# Editing a nanobody against an archaeal Pcc1-like subunit

Target, the Pcc1-like subunit of an archaeal KEOPS complex: MAGALEANSTIELTFRNFETARIVHDSLKPEELLPKGTRVEVKINLRKNNLSLDINAKDTAALRATINSFLRWVAVARDMTKV

Starting nanobody (VHH): QVQLVESGGGLVQAGDSLRLSCAASGRTFSNYLMGWFRQALGKEREFVAVIIWSTGSTYYTDSVKGRFTISRDNAKNTVYLQMNSLKPEDTAVYYCARAEFGRPLGQPGAGGEIYWGQGTQVTVSS

In silico complex, binder last:
């Protein structure tokens, strides 16, 4: 796992209110428990209305794919809560 | 791919109760959101309630808290909205919605979609 090339990123997202942030967090949190052998590791933390995604991937392609997937999922979950 | 069928709408008087049902058919994942939205005539569609399927956690818009309860039946792949103490302001078409997160994380092309039902009319007269 630990190799010559690793890619990581931290993404912080701020939501308008605590309820939206909580819903998005709770929707995505199960994905933190990815099966062994996946090319990525993700930590999802919530503080008030700020969601933090810490992504560690084996290479930049895996990192990019994971960022895109999570941001898409964030958008979908947020849209389910819009008024 | 996923079909949502709402039922349970109708005409009632203020103070009455109704229970809406939304049955989902098709592919299922263990992590998705289901919920209810409503659209009154001439207004934008608004969020009412949502349940996170995997955990059972529930969330409500302020105007329905204490009166509406969202629940689920895992065996029937169905979500319910129990609406108590109905008010004329609750009159709307109620839509069921389901957000699925698609492919497993870390794979190319992973993403979610929101599926909508056709809606069921709820009319509350004074």
């Amino acid at each position: 796992m630990a190799g010559a090339l690793e890619a990581n990123s931290t993404i912080e997202l701020t939501f308008r209110n605590f309820e939206t942030a909580r819903i998005v967090h709770d929707s995505l949190k199960p994905e933190e428990l990815l099966p062994k052998g996946t090319r990525v590791e993700v930590k999802i933390n919530l503080r008030k209305n700020n969601l933090s995604l810490d992504i560690n991937a084996k290479d930049t392609a895996a990192l990019r794919a994971t960022i895109n997937s999570f941001l898409r999922w964030v958008a979908v979950a947020r849209d389910m809560t819009k008024v | 791919q996923v079909q949502l069928v709402e039922s349970g709408g109708g005409l009632v008087q203020a103070g009455d109760s109704l229970r809406l049902s939304c049955a989902a058919s098709g592919r299922t994942f263990s992590n998705y959101l289901m919920g209810w939205f409503r659209q009154a005539l001439g207004k934008e569609r608004e969020f009412v309630a949502v349940i996170i399927w995997s955990t059972g956690s529930t969330y409500y818009t302020d105007s329905v808290k204490g009166r509406f309860t969202i629940s689920r039946d895992n065996a029937k792949n169905t979500v319910y909205l129990q609406m108590n103490s109905l008010k004329p302001e609750d009159t709307a078409v109620y839509y069921c919605a389901r957000a699925e997160f698609g492919r497993p994380l870390g794979q190319p092309g992973a993403g979610g979609e929101i599926y909508w039902g056709q809606g069921t009319q709820v009319t509350v007269s004074s």

The site was largely helical. The binder's CDR2 lay against target Arg22, Ile23 and Asp26, while CDR3 reached target Ser69, Arg72 and Trp73. Residues from CDR1, CDR3 and the framework surrounded target Met80.

Every structure and binding outcome here was computed, not measured. Numbering is sequential along each chain, not an antibody scheme. Each step edited the binder and was compared with the incumbent, the best design so far.

## Step 1: S54V and G109P

With S54V and G109P, the binder's predicted hold tightened. In CDR2, Val54 packed on target Pro30, which serine had only grazed. In CDR3, Pro109 met target Trp73, where glycine had made no lasting contact. Either nonpolar addition may have outweighed losses elsewhere, including binder Gly112's hydrogen bond to target Arg72. Both edits entered the incumbent.

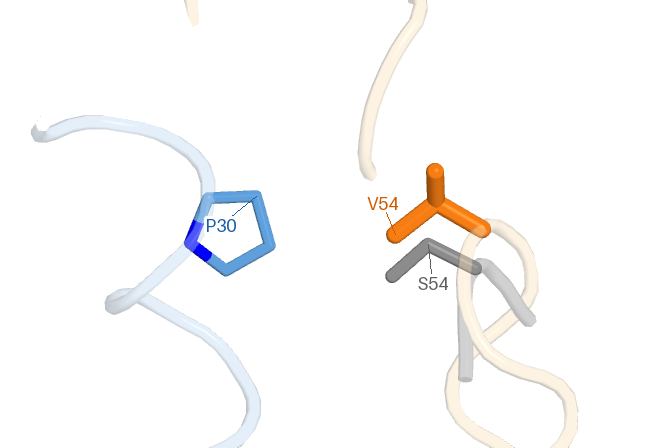
S54V beside target Pro30, with the old side chain gray, the new one orange and target residues blue. Each close-up shows one of several predicted models, with close polar atoms joined by dashes; a bond that most other predictions lack is treated as absent in the text.

## Step 2: A99W and G102Y

Modeling suggested that, upon A99W and G102Y, the binder lost much of its affinity. No reliable pose emerged. In CDR3, Ala99 had packed on target Met80 and Gly102 had brushed target Glu31 and Trp73, so either aromatic ring may have lacked room. The incumbent stayed.

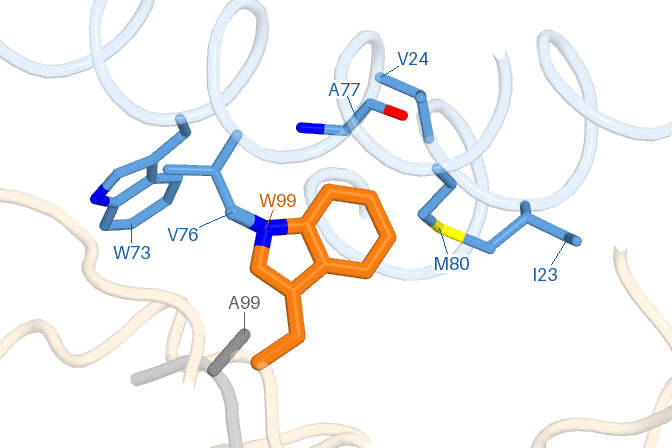
A99W with target Ile23, Trp73, Val76 and Met80.

## Step 3: M34V and R103L

For M34V and R103L, predicted binding held about level. Binder position 34, in CDR1, remained marginal to target Met80. In CDR3, Arg103 gave up a salt bridge to target Glu31 and packing on Pro35, while Leu103 found target Trp73, perhaps an even trade. Neither edit was kept.

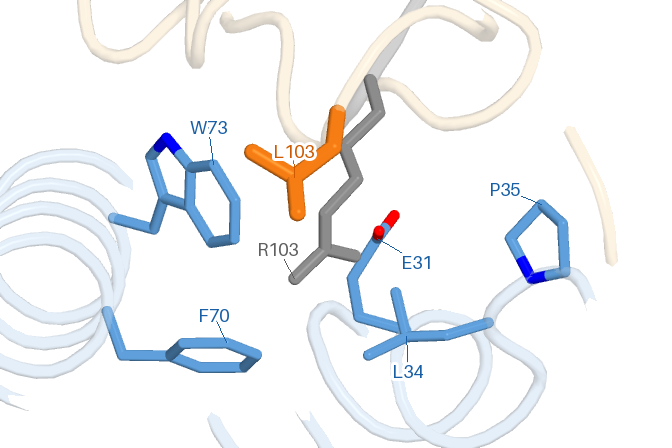
R103L with target Glu31, Pro35 and Trp73.

## Step 4: N31S and R103N

When the binder carried N31S and R103N, its predicted affinity fell sharply. In CDR1, Asn31 had hydrogen-bonded to target Glu31 and the Ser27 backbone. Neither the shorter Ser31 nor Asn103 kept a stable contact, so both positions lost their link to target Glu31. New CDR3 contacts with target Ser69 and Val76 apparently could not compensate, and the pair was dropped.

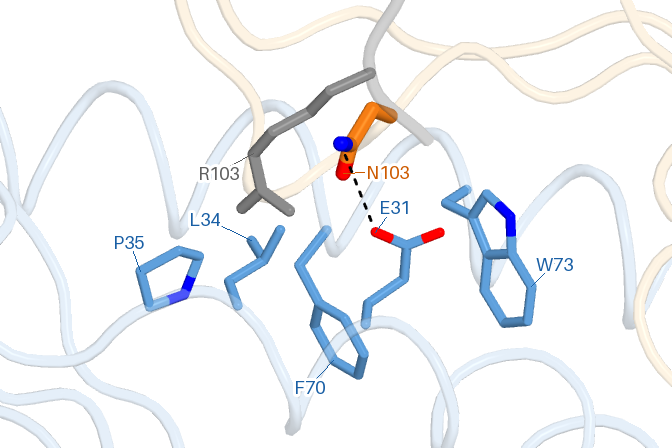
R103N with target Glu31, Leu34 and Pro35.

## Step 5: A99W and G111Q

Under A99W and G111Q, predicted binding was far worse, and the pose was uncertain. Binder Gly111, in CDR3, had bonded to target Arg72 through its backbone. This second setback with tryptophan at binder position 99 suggested crowding against target Met80, though A99W was never tested alone. The incumbent stood.

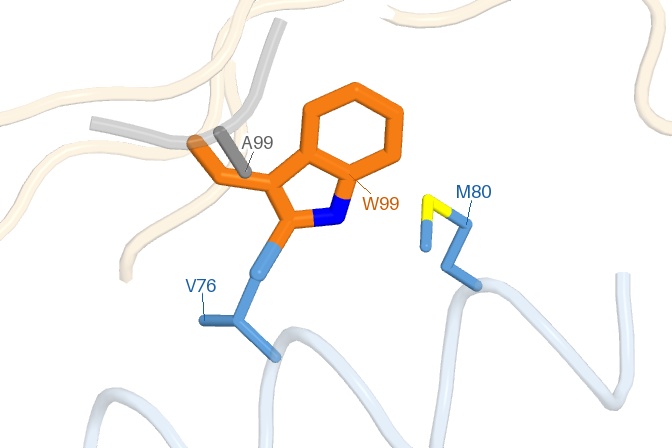
A99W with target Val76 and Met80.

## Step 6: F101L and R103Y

With F101L and R103Y, the modeled hold was essentially unchanged. In CDR3, Leu101 kept phenylalanine's packing on target Ser27 and Trp73, exchanged Leu28 for Val76, and made a backbone hydrogen bond to Trp73. Binder Tyr103 only skimmed target Glu31 and Trp73, without the salt bridge. Gains and losses may have canceled, and neither edit was retained.

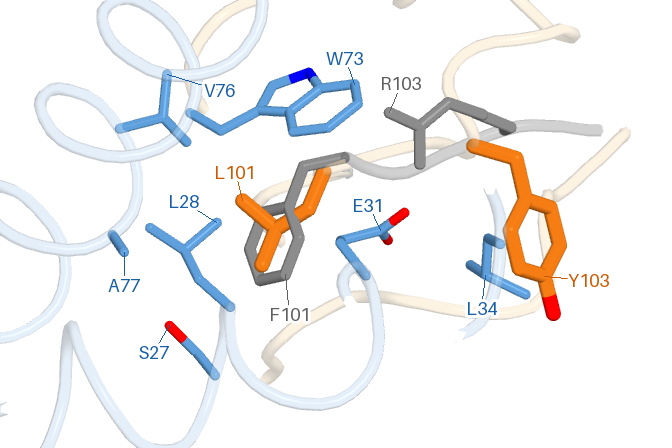
F101L and R103Y with target Ser27, Glu31, Trp73 and Val76.

## Step 7: N31D and R103N

Modeling suggested that N31D and R103N cost the binder heavily in affinity, leaving no dependable pose. Aspartate replaced a hydrogen-bond donor with a negative charge near target Glu31, just as binder Arg103's positive charge disappeared. Repulsion was a plausible cause. The pair was discarded.

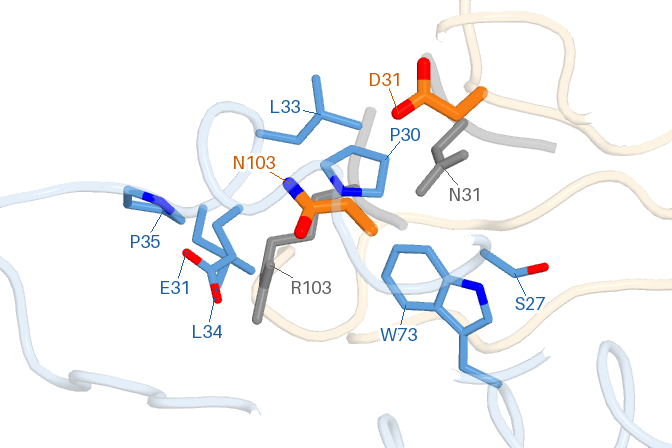
N31D and R103N with target Ser27, Pro30, Glu31 and Pro35.

## Step 8: F101L and R103G

For F101L and R103G, predicted binding improved. Binder Leu101 again packed on target Ser27, Trp73 and Val76. Binder Gly103 lost the salt bridge and hardly reached target Trp73, but binder Leu105 gained packing on that ring. Only position 103 differed from step 6, so glycine suited this background better than tyrosine, possibly by letting the loop settle. Both edits were carried forward.

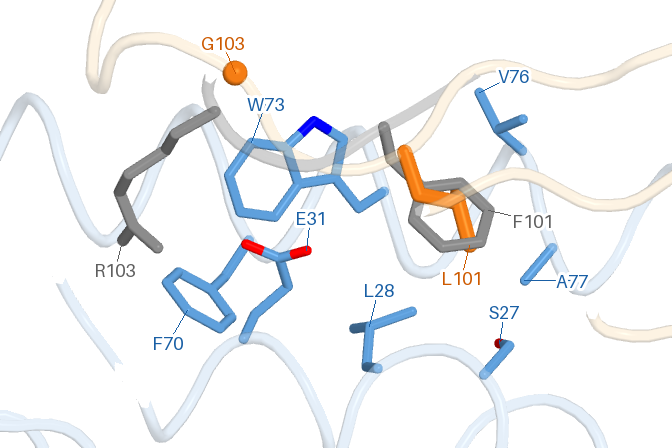
F101L and R103G with target Ser27, Glu31, Trp73 and Val76.

## Step 9: I52M and G102W

When the binder carried I52M and G102W, its expected affinity dropped steeply, with no trustworthy pose. In CDR2, Ile52 had packed on target Asp26 and Ser27, while binder Gly102's backbone had bonded to target Trp73. Flexible methionine may have fitted poorly, or tryptophan may have distorted CDR3. The incumbent remained.

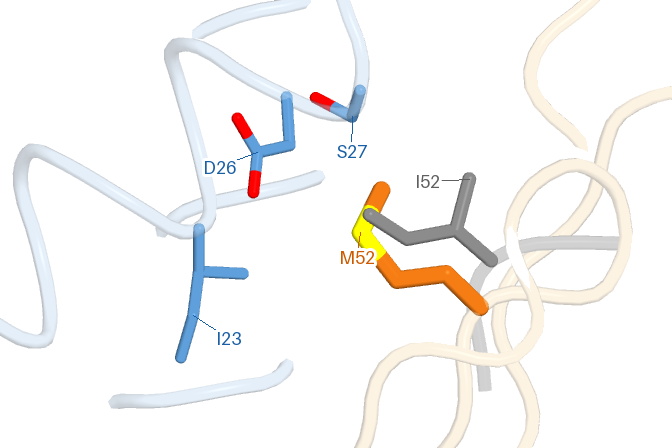
I52M with target Ile23, Asp26 and Ser27.

## Step 10: L33V and I114T

Under L33V and I114T, computed binding was much worse, and the binder could not be placed reliably. Leu33 in CDR1 had packed on target Ser27, Ala77 and Met80, and Ile114 in CDR3 on target Met80. Smaller side chains, one of them polar, probably left that methionine less well covered. Both edits were dropped.

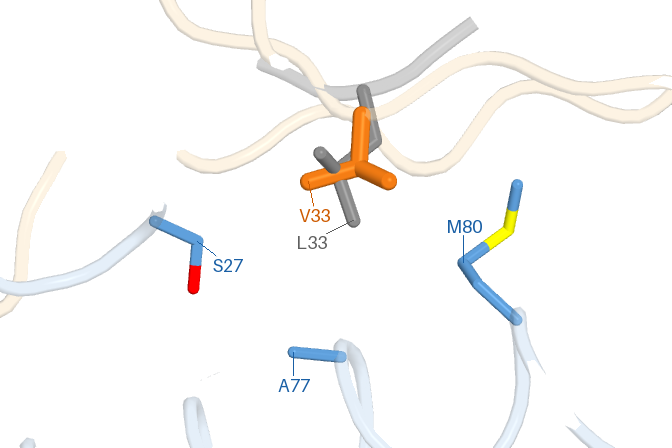
L33V with target Ser27, Ala77 and Met80.

## Step 11: N31D and L101Q

With N31D and L101Q, the predicted hold loosened greatly, and no clear pose formed. Binder Asp31 again put an acid near target Glu31, while binder Gln101 put a polar amide where leucine had met target Trp73 and Val76. Either mismatch could have been responsible. The incumbent stayed.

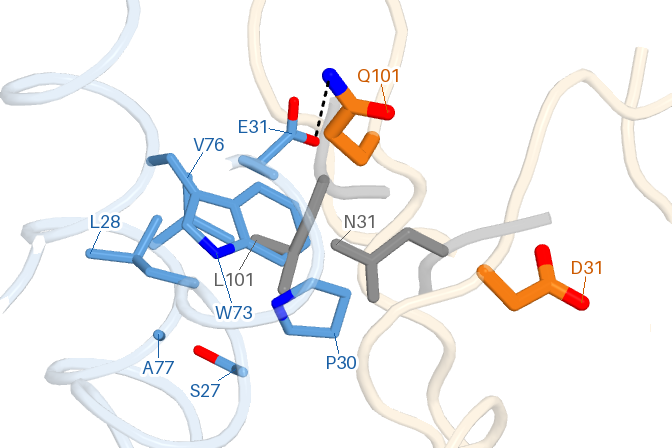
L101Q and N31D with target Ser27, Glu31, Trp73 and Val76.

## Step 12: M34D and G106T

Modeling suggested that, upon M34D and G106T, the binder gained affinity. The edited residues' own contacts did not explain it. Binder Asp34 remained marginal to target Met80, and Thr106 in CDR3 lost glycine's backbone bond to target Ser69, only grazing it and Ala65. However, binder Gln107 now packed on target Arg64 and Ala65 and hydrogen-bonded to Asn68, suggesting a useful loop shift. Both edits joined the incumbent.

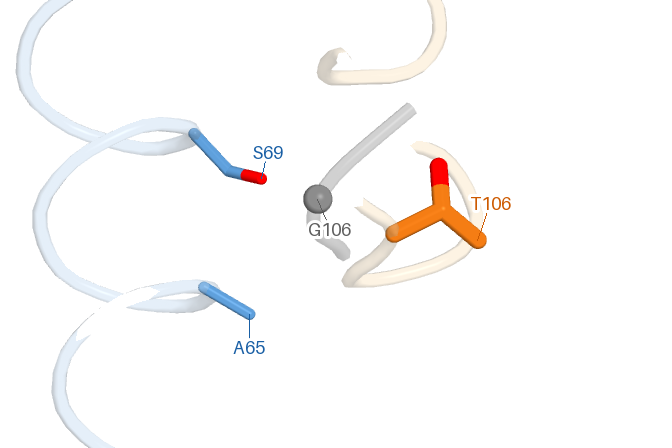
G106T with target Ala65 and Ser69.

## Step 13: G102A and I114M

For G102A and I114M, predicted binding worsened greatly. Binder Ala102 made no lasting contact, and binder Met114 kept target Met80 but swapped Val76 for Asp79. Binder Leu101, Leu105 and Gln107 lost packing on target Ser27, Thr66 and Arg64, respectively, suggesting that CDR3 had been displaced. Neither edit was kept.

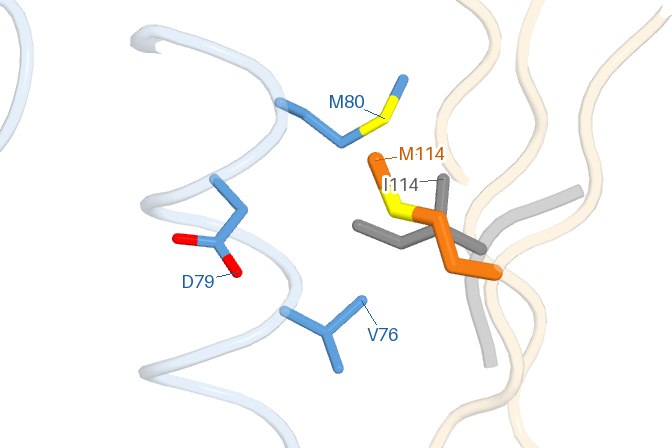
I114M with target Val76, Asp79 and Met80.

## Step 14: D34M and L101F

When the binder carried the reversions D34M and L101F, its predicted affinity fell. Binder position 34 remained peripheral. Binder Phe101 kept leucine's contacts and added target Val76, but binder Leu105 lost target Phe70. The larger ring may have disturbed the loop, though an effect of Met34 could not be excluded. The incumbent stood.

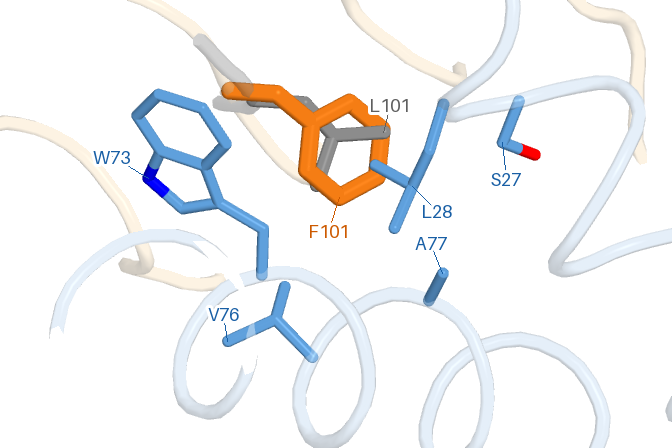
L101F with target Ser27, Leu28, Trp73, Val76 and Ala77.

## Step 15: L33V and L105Y

Under L33V and L105Y, modeled binding was far worse. Binder Val33 kept target Met80 but no longer reached Ser27 or Ala77. Binder Leu105 had nestled among target Leu34, Thr66, Phe70 and Trp73, whereas tyrosine found no stable contact, perhaps being too large. Binder Gln107 also lost its contacts. The pair was discarded.

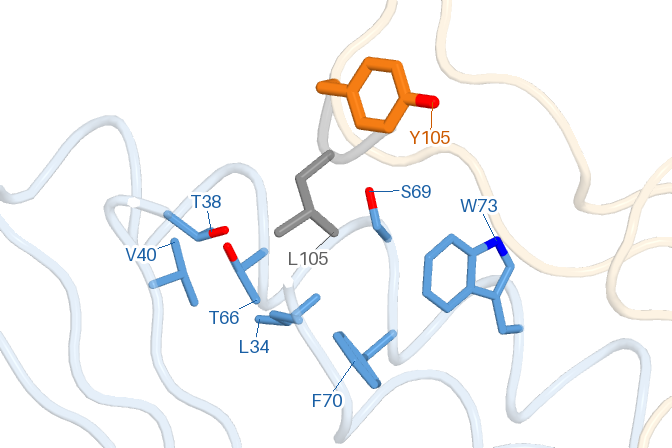
L105Y with target Leu34, Thr66, Phe70 and Trp73.

## Step 16: G35I and L101W

With G35I and L101W, the predicted hold loosened sharply. In CDR1, Ile35 packed on target Met80, which glycine had only brushed, but binder Leu33, Ala97 and Ala99 all lost that methionine. Binder Trp101 left target Ser27 and Ala77 for Phe70 and a hydrogen bond to Glu31. The added bulk seemed to displace established packing, and both edits were dropped.

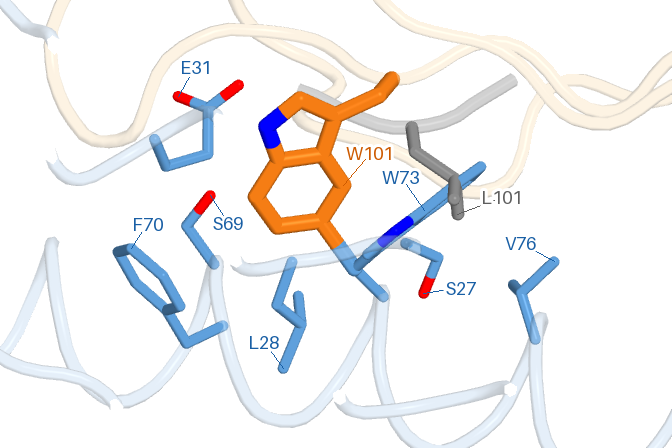
L101W with target Leu28, Glu31, Phe70 and Trp73.

## Step 17: I52Y and A99Y

Modeling suggested that, upon I52Y and A99Y, the binder lost much of its affinity, with no convincing pose. Binder Ile52 had sat against target Asp26 and Ser27, and binder Ala99 against target Met80. Either position may have been too tight for tyrosine. The incumbent remained.

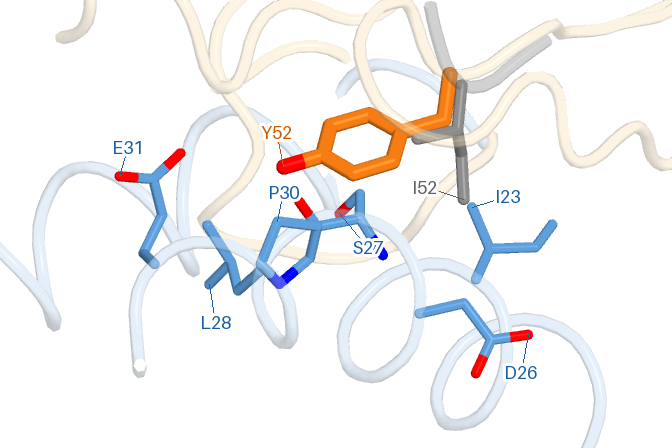
I52Y, laid onto the earlier design's pose, with target Ile23, Asp26 and Ser27.

## The final design

The best design came from step 12 and carried M34D, S54V, F101L, R103G, G106T and G109P. Its interface was modeled with confidence, and its predicted binding was far better than that of the start.

Final sequence: QVQLVESGGGLVQAGDSLRLSCAASGRTFSNYLDGWFRQALGKEREFVAVIIWVTGSTYYTDSVKGRFTISRDNAKNTVYLQMNSLKPEDTAVYYCARAELGGPLTQPPAGGEIYWGQGTQVTVSS

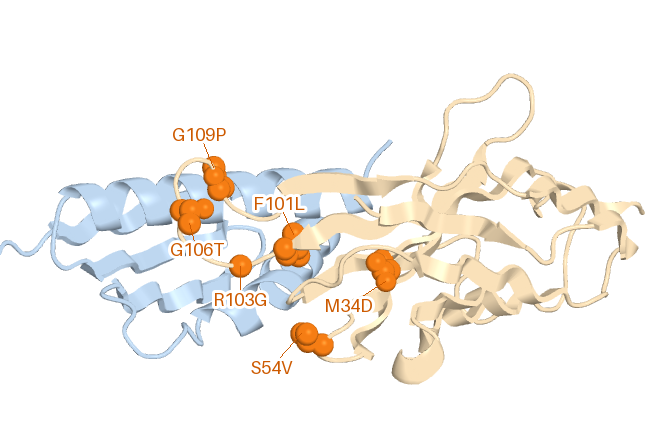
The final complex, target pale blue and binder pale orange, with side chains that differ from the start as orange spheres.

## What this target wants

The predictions favored close nonpolar packing around target Met80, supplied by binder Leu33, Phe37, Val50 and Ile114, with small residues at 35, 97 and 99. Around target Trp73 and Phe70, they favored leucines at binder positions 101 and 105, with glycines at 102 and 103. Binder Ile52, Val54 and Pro109 extended the packing to target Asp26, Pro30 and Ser69, respectively.

The favored polar pairings were binder Asn31 with target Glu31, binder Tyr59 with target Asp26, binder Gln107 with target Asn68, and binder Glu113 with target Arg72. The salt bridge from binder Arg103 was dispensable.

Since edits came in pairs, the cautions are inferences. The predictions argued against aromatics at binder position 99, any side chain at 102, an acid at 31, shortening Leu33, enlarging Leu105, and replacing Ile52 or Ile114. New contacts appeared to help only when the packing around target Met80 and Trp73 survived.